A proline-rich loop surrounded by arginines and a lysine posed a mixed chemical problem. Its proline rings offered nonpolar surface but no backbone NH groups for hydrogen bonding, while its charged neighbors were costly to bury without a partner. This site belonged to an HTH hxlR-type domain-containing protein from Paenibacillaceae, and the binder was an antibody Fv. All structures were predicted, and each outcome came from comparing computed interface scores, with nothing measured.

Target sequence: MPVQPSECPVESVISILSGRWKIPIYRYLFNNNRPVRYSELHRHLPSISKKMLTEQLRELERDGIIERKSYPEPRPRVEYTLTSSGRSMIVFLDQMSDWGQHHNQNKRDEREDII

Starting binder: VH: QVQLVQSGAEVKKPGSSVKVSCKASGYTFTDYRINWVRQAPGQGLEYLGIIVPDSGGTNYNEKFKGRVTITADKSTSTAYMELSSLRSEDTAVYYCARDDEDEDDYDLFGGVWGQGTMVTVSS VL: DVVMTQSPLSLPVTLGQPASISCRSSQSLVNKDDGTNLYWFQQRPGQSPRRLIYQASNRDSGVPDRFSGSGSGTDFTLKISRVEAEDVGVYYCMQSLESPVTFGQGTKLEIK

In silico complex, binder last:
């Protein structure tokens, strides 16, 4: 029987990751295993608007994937890190990446079968 | 809609303490920093310190560090500033002020200010 | 502490004429990560202060375009191209580069 989207665990994960910029943000934070400033993220993703970057980060924070830390220094300073929950997603993200690479290679090989 | 509402005027004797409240409404309290500034009658502005309500982290002007304590209560969306060992030169209007919401690189003092709380220290 | 020095401290101006307020810091306010850590505030009589200019030259939303900020390093200026009655009040510069945050002494703008 069909399952409501909100009840399916896989659909829930897809919903968390939905958004053009969620995966790029995640990958940068994962690869740079350290607190990352807002301005650093924006420089890494220069085509994203600041409004969109803020929205994507708030959604990831709301979903418990990243942690936002504001500092009491008079100069503004906000930093982002992956939560332990967010970091654990790398396992299935790597598997998705492997599947995607094989799928794309198979499509390329099919095109190259013509001689 | 975004507001900071401060507690009422106070008259204090030298050597006592005062605790001024700053109640936030119309926004998510833990997302923004709260600054405290004072202004003696006929004088300019003097910075007291700042709090990050989410973590409780603070930074104080060293001139007041030992006499000033800034706190936040997340459950009531209220920041507090307490000044101890009061002297006549502490007579001033005390303001709380929020940072701006749009950018984290230049948001300092860019948001709403409280209406001010007059604290008078006299014997 | 970074000392912020304003001049003049009192500025009587005729309606419709320009006004200029100087602010000098005891050290450079430029930082590679934050840009220029200089801000301008206006306090109208009986009101709380409000921010006018951030990072030396950027107007806040809702601030009339007759207000402009300029300068770099240690010398900064706030200009009002044509003073209006509502501009009466005290103007402060402020630095945020070093803790503690410090303000200038204030410049009282009056209509003569």
């Amino acid at each position: 029987m069909p399952v409501q989207p909100s009840e399916c665990p896989v659909e829930s994960v897809i919903s968390i990751l939905s958004g053009r910029w969620k995966i790029p943000i995640y990958r940068y934070l994962f690869n740079n295993n350290r607190p990352v400033r807002y301005s650093e993220l924006h420089r890494h993703l220069p085509s994203i608007s600041k409004k969109m970057l803020t929205e994507q980060l708030r959604e990831l924070e709301r979903d418990g994937i990243i942690e936002r830390k504001s500092y009491p220094e008079p100069r503004p300073r906000v930093e982002y890190t992956l939560t332990s929950s967010g970091r654990s997603m790398i396992v299935f993200l790597d598997q998705m990446s492997d599947w995607g690479q094989h799928h794309n290679q198979n499509k390329r090989d099919e095109r190259e079968d013509i001689i | 809609q975004v507001q900071l509402v401060q507690s009422g005027a106070e008259v204090k004797k030298p050597g006592s303490s005062v605790k001024v409240s700053c109640k936030a409404s119309g926004y998510t309290f833990t997302d923004y920093r709260i600054n405290w500034v004072r202004q003696a009658p006929g004088q300019g502005l003097e910075y007291l310190g700042i709090i990050v309500p989410d973590s409780g982290g603070t930074n104080y002007n060293e001139k007041f560090k030992g006499r000033v304590t800034i706190t936040a209560d997340k459950s009531t969306s209220t920041a507090y500033m307490e000044l101890s060992s009061l002297r006549s030169e502490d007579t001033a209007v005390y303001y709380c002020a929020r940072d701006d919401e749009d950018e984290d690189d230049y948001d300092l003092f860019g948001g709403v200010w409280g209406q001010g709380t007059m604290v008078t220290v006299s014997s | 502490d970074v000392v912020m020095t304003q001049s003049p401290l009192s500025l009587p101006v005729t309606l419709g004429q320009p006004a200029s307020i100087s602010c000098r810091s005891s050290q450079s306010l430029v930082n590679k990560d934050d840009g220029t850590n200089l801000y301008w505030f206006q306090q109208r009589p009986g009101q709380s202060p409000r921010r006018l200019i951030y990072q030396a030259s950027n107007r806040d939303s809702g601030v009339p375009d007759r207000f402009s900020g300029s300068g770099s390093g240690t010398d900064f200026t706030l200009k009002i191209s044509r003073v209006e009655a509502e501009d009466v009040g005290v103007y402060y510069c402020m630095q945020s580069l070093e803790s503690p945050v410090t303000f200038g002494q204030g410049t009282k703008l009056e209509i003569k």

The prefixes H: and L: marked the binder's heavy and light chains, and target residues carried no prefix. Numbering ran sequentially along each chain. Each variant was built from, and compared with, the best design so far, called the incumbent.

The first change, H:V52Y, replaced a CDR-H2 valine that rested against Ser70, Tyr71 and Pro72. Predicted binding was greatly reduced. The variant could not be placed reliably on the target, suggesting that an aromatic ring was too large for the space beside the loop.

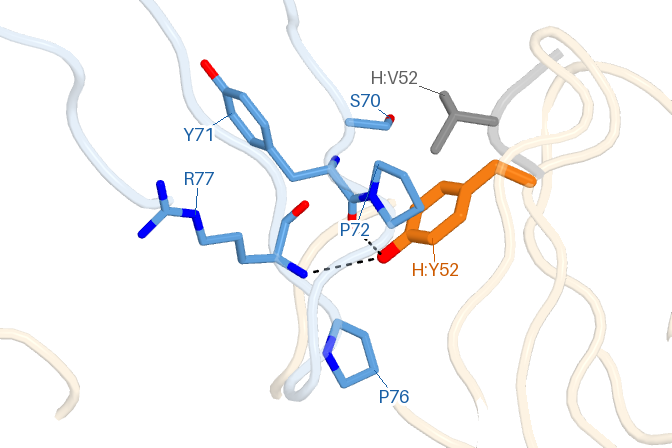
H:V52Y beside Ser70, Tyr71 and Pro72, with the old side chain gray, the new one orange and target residues blue. Here and below, any dashes link polar atoms that lie close in one sampled model; only those that persist from model to model count as bonds in the text.

H:D105Y+L:D34L+L:L97F altered three loops. H:Asp105 had grazed Arg37, Ser39 and Pro76, L:Asp34 had lain against Arg75 in a salt bridge, and L:Leu97 had brushed that same arginine. This variant was predicted to bind worse. No dependable pose emerged. Losing the salt bridge was a plausible cause, although the three changes could not be separated.

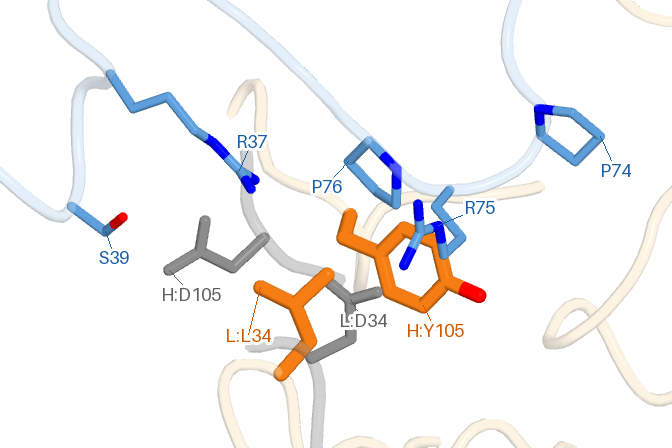
H:D105Y and L:D34L, overlaid on the incumbent's pose, near Arg37, Ser39 and Arg75.

H:Y106R exchanged a CDR-H3 tyrosine that only just reached Pro76. Predicted binding was essentially unchanged, and the starting design remained the incumbent. The arginine found no steady partner, consistent with a peripheral position. Elsewhere, H:Glu103 paired with Arg58 and L:Ser99 met Pro74, without evident net benefit.

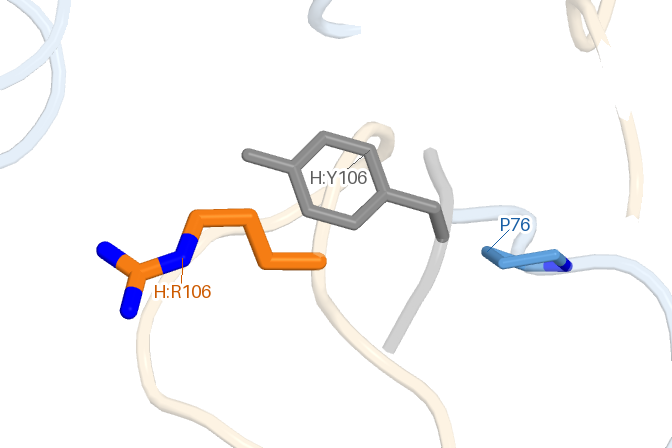
H:Y106R shown with Pro76 of the target.

H:E101Y+H:Y106R+H:D107N combined that arginine with two other CDR-H3 changes. H:Glu101 had made no steady contact, H:Tyr106 had skimmed Pro76, and H:Asp107 had packed against it. Predicted affinity increased, and this variant became the incumbent. H:Tyr101 now lay against Thr54, Arg58 and Arg68, H:Asn107 kept the proline contact, and H:Arg106 sat near the like-charged Lys50. L:Ser99 also reached Pro74, while H:Arg33 lost its hydrogen bond to that residue. Since H:Y106R alone had been neutral, the gain probably came from the new aromatic packing, from removing a charge beside the proline, or both.

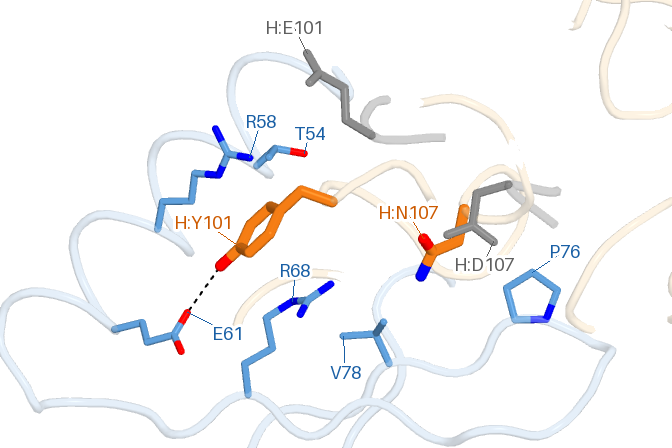
H:E101Y and H:D107N among Thr54, Arg58, Arg68 and Pro76.

In H:G57Y+L:L97A, both original residues had made only glancing contacts, the CDR-H2 glycine with Pro72 and the CDR-L3 leucine with Arg75. The pair was predicted to destabilize the complex severely. With no trustworthy pose, the cause stayed open: tyrosine might have crowded the loop, or alanine might have left CDR-L3 poorly supported.

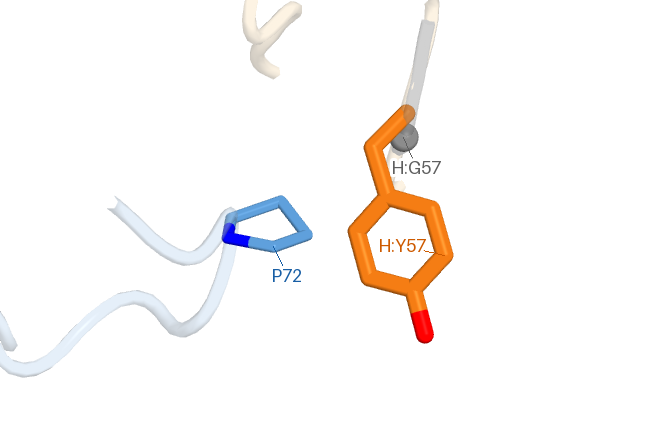
H:G57Y near Pro72, overlaid on the incumbent's pose.

H:D31G+H:R33Y+H:Y101W changed two CDR-H1 residues and the new tyrosine. H:Asp31 had sat near the like-charged Glu61, its backbone hydrogen-bonded to Arg68. H:Arg33 had hydrogen-bonded to the backbone of Tyr71 and Glu73, and H:Tyr101 had covered Thr54, Arg58 and Arg68. The variant was far inferior by the score and had no reliable placement. Tyrosine probably could not replace arginine's multiple hydrogen-bond donors, though either other change could have contributed.

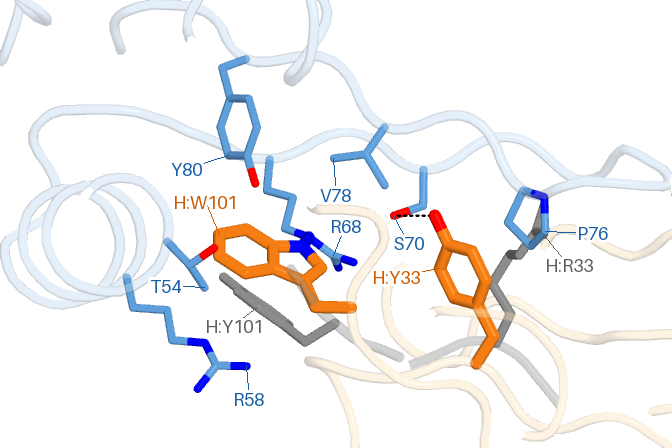
H:R33Y and H:Y101W with Thr54, Arg58, Arg68 and Ser70.

H:G57D put a short acid in place of the glycine at the edge of Pro72. Predicted affinity stayed about level, so the change was not kept. The aspartate packed against Pro72, but that added contact apparently counted for little.

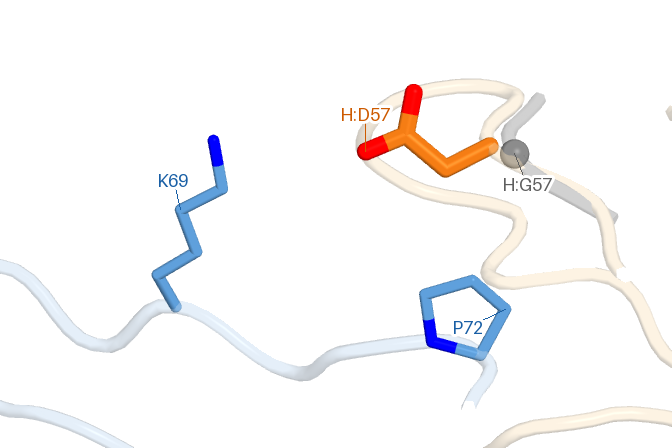
H:G57D beside Lys69 and Pro72.

H:V52W returned to the valine nestled against Ser70, Tyr71 and Pro72. The variant was predicted to bind far worse, and its pose was uncertain. Two different aromatics had now failed here as single changes, strengthening the inference that the position needed a compact side chain.

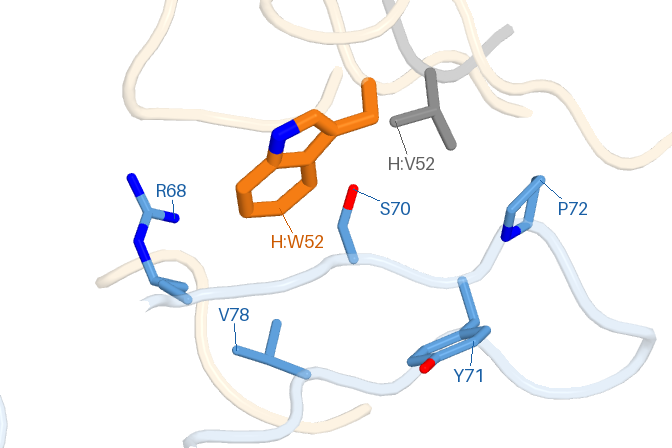
H:V52W with Ser70, Tyr71 and Pro72.

H:G57E placed a longer acid where glycine had lightly touched Pro72. Predicted binding was about the same, and the incumbent stood. Glutamate packed against Pro72 and formed a salt bridge with Lys69. The costs of shedding water and ordering two flexible side chains may have cancelled that attraction.

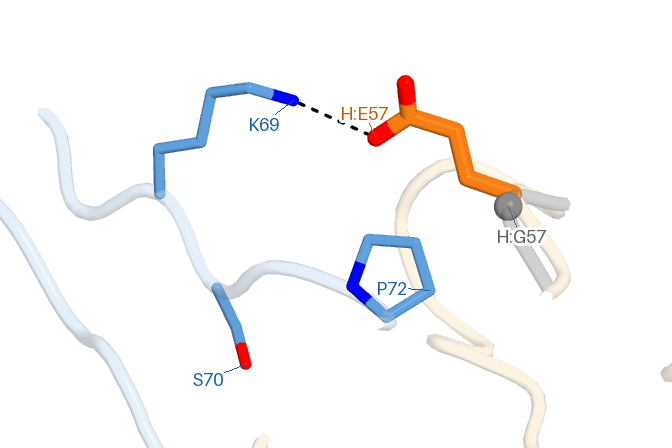
H:G57E near Lys69, Ser70 and Pro72.

H:R33Y+H:G57A replaced the arginine bonded to the Tyr71 and Glu73 backbone, along with the glycine bordering Pro72. Predicted affinity decreased sharply, and no credible pose was found. Because position 57 had tolerated both aspartate and glutamate, losing the arginine's hydrogen bonds was the likelier cause, although it was not tested alone.

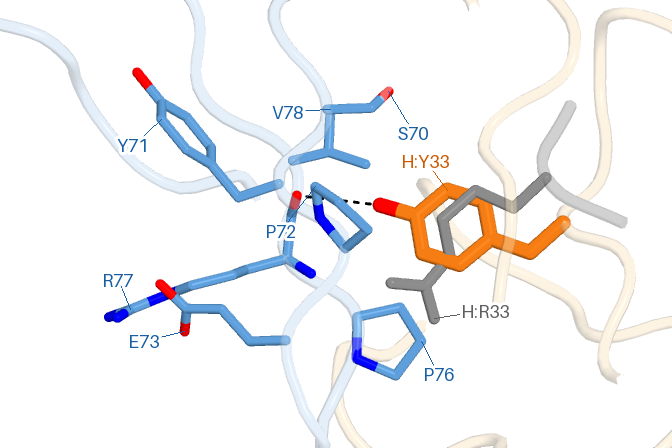
H:R33Y alongside Ser70, Tyr71, Pro72 and Glu73.

H:D31W+H:G57Y+L:L97W introduced three aromatics. H:Asp31 had been close to Glu61 with a backbone hydrogen bond to Arg68, while H:Gly57 and L:Leu97 had grazed Pro72 and Arg75, respectively. By the score, the result was far inferior. It gave no reliable pose to inspect. Excess bulk at the rim was one possibility, and H:G57Y had now appeared in two poor combinations.

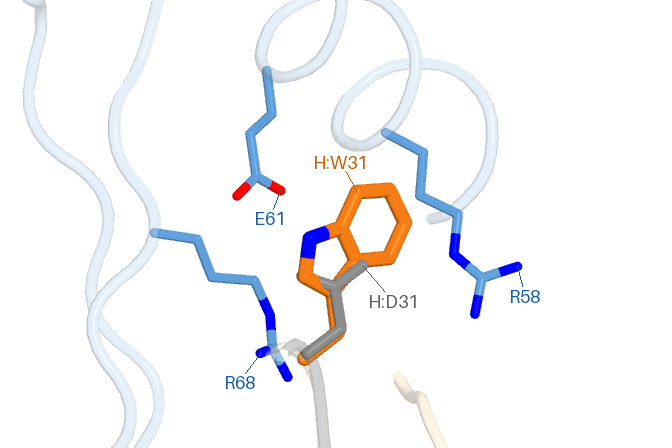
H:D31W, overlaid on the incumbent's pose, near Arg58, Glu61 and Arg68.

H:L108Y replaced a CDR-H3 leucine that made only faint contact with Pro74 and Pro76 in the incumbent. The change was predicted to stabilize the complex and was carried forward. H:Tyr108 packed against Pro76, plausibly because aromatic faces suit proline rings. The pose also shifted: H:Arg33 met Ser70, H:Asp105 met Tyr38, and the H:Glu103 backbone hydrogen-bonded to Thr54. Meanwhile H:Tyr101 left Thr54 and Arg58, and H:Asn107 left Pro76. The benefit may therefore have come partly from this wider rearrangement.

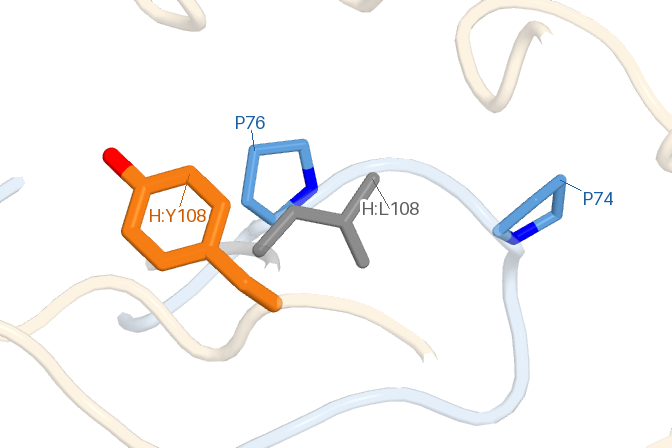
H:L108Y with Pro74 and Pro76.

H:Y32H+H:G57D changed a CDR-H1 tyrosine without steady target contact and the glycine that skimmed Pro72. Predicted binding was improved, making this the new incumbent. H:Asp57 packed against Pro72, whereas H:His32 found no lasting partner. H:Tyr101 reached Val78, and H:Asn107 regained Pro76. L:Lys32 was no longer close to the like-charged Arg43, though L:Asp33 lost its bonds to Ser39 and Arg43. H:G57D had been neutral in an earlier incumbent, so the gain could have reflected the histidine, the shifted pose or their combination with the aspartate. The contacts did not settle which.

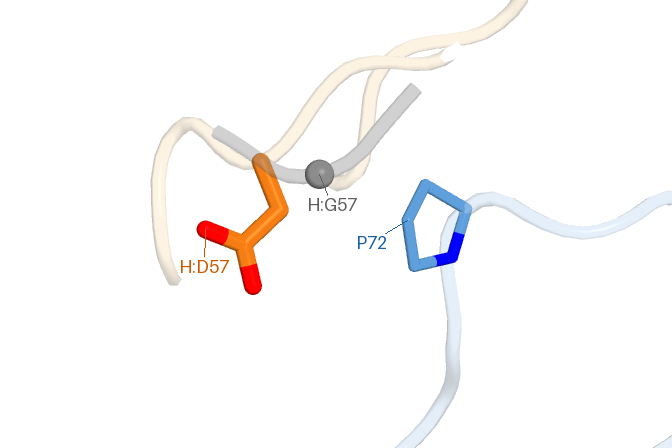
H:G57D next to Pro72.

H:D31T+L:N31F+L:D34E altered the first CDR of each chain. H:Asp31 and L:Asn31 had brushed Arg68 and Arg75, respectively. L:Asp34 had formed salt bridges with Arg37 and Arg75 while resting against Arg75 and Pro76. A large decrease in predicted affinity followed. H:Thr31 still grazed Arg68 and L:Phe31 packed against Arg75, but L:Glu34 kept only the Arg37 bridge. CDR-H3 gained a contact with Lys50 and lost others with Pro76 and Val78. The longer acid may have fitted poorly between the arginines, or phenylalanine may have displaced it from Arg75.

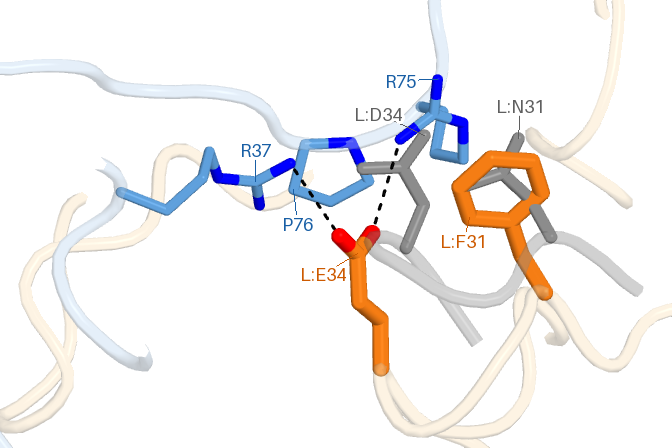
L:D34E and L:N31F among Arg37, Arg75 and Pro76.

H:D31W+L:L97Q replaced two residues in marginal contact, the aspartate with Arg68 and the leucine with Arg75. Predicted binding was reduced. Tryptophan only grazed Glu61 and Arg68, and glutamine only grazed Arg75. H:Asn107 traded its Pro76 contact and its hydrogen bond to the Arg77 backbone for a bond to Arg68, while H:Asp105 reached Thr54 and H:Tyr101 left Val78. The changes seemed to loosen CDR-H3's hold on the loop indirectly, but neither was isolated.

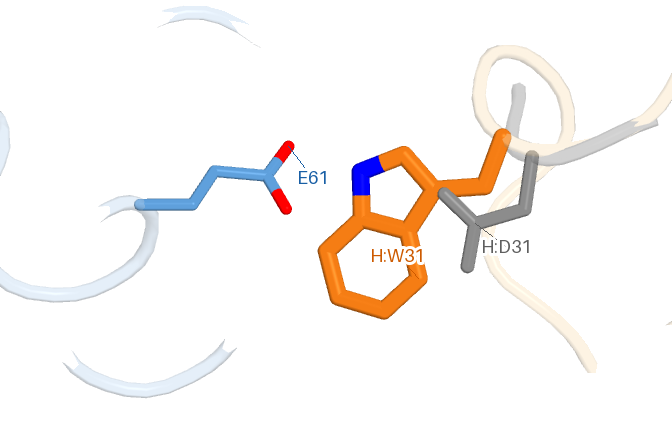
H:D31W shown with Glu61.

L:N37R lengthened a CDR-L1 residue that had scarcely reached Pro76. This change was predicted to destabilize the complex greatly. L:Arg37 packed against Pro76, but H:Tyr108 lost that proline and H:Asn107 lost Val78. A new contact between H:Asp104 and Lys50 did not compensate, nor did the separation of H:Arg106 from the target's Arg37. The new arginine probably competed with the tyrosine for space while bringing positive charge toward a basic surface.

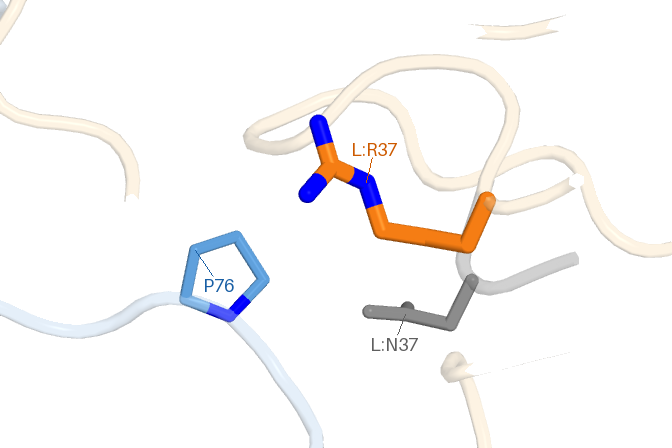
L:N37R beside Pro76.

The best design overall carried H:Y32H+H:G57D+H:E101Y+H:Y106R+H:D107N+H:L108Y, with the light chain unaltered. It was predicted to bind far better than the starting design, although confidence in its modelled interface was only moderate.

Final binder: VH: QVQLVQSGAEVKKPGSSVKVSCKASGYTFTDHRINWVRQAPGQGLEYLGIIVPDSGDTNYNEKFKGRVTITADKSTSTAYMELSSLRSEDTAVYYCARDDYDEDDRNYFGGVWGQGTMVTVSS VL: DVVMTQSPLSLPVTLGQPASISCRSSQSLVNKDDGTNLYWFQQRPGQSPRRLIYQASNRDSGVPDRFSGSGSGTDFTLKISRVEAEDVGVYYCMQSLESPVTFGQGTKLEIK

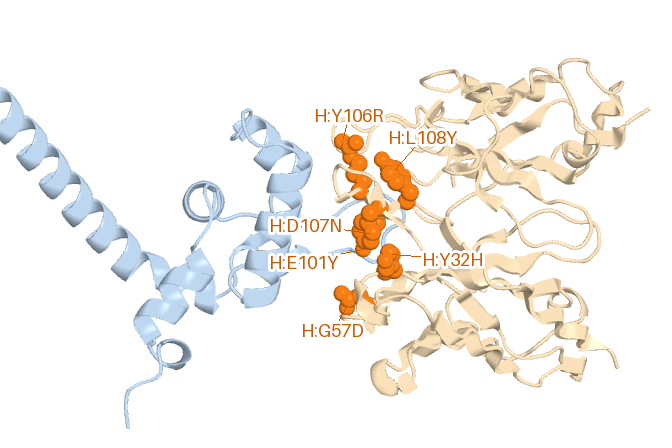
The whole final complex, with the target pale blue, the binder pale orange and side chains that differ from the start as orange spheres.

The predictions favored a binder that enclosed the target loop from Ser70 to Val78. Compact H:Val52 met Pro72 alongside H:Ile50, H:Asn59 and H:Asp57, while H:Arg33 supplied hydrogen bonds to the loop's backbone. L:Ser96, L:Ser99 and L:Val101 placed small side chains around Pro74. Aromatic rings suited two CDR-H3 positions: H:Tyr108 on Pro76, the only gain traced to a single change, and H:Tyr101 on Arg68 and Val78. Neutral, polar H:Asn107 added packing and a hydrogen bond to the Arg77 backbone.

Around this core, the favored design met basic residues with acids. L:Asp34 bridged Arg37 and Arg75, H:Glu103 and H:Asp104 paired with Lys50, and H:Asp105 paired with Arg58 and Arg68. The predictions argued most directly against large aromatics at H:52 and arginine at L:37. On the weaker evidence of combined changes, they also disfavored replacing H:Arg33, L:Asp34, H:Asp31 or L:Leu97, or placing tyrosine at H:57.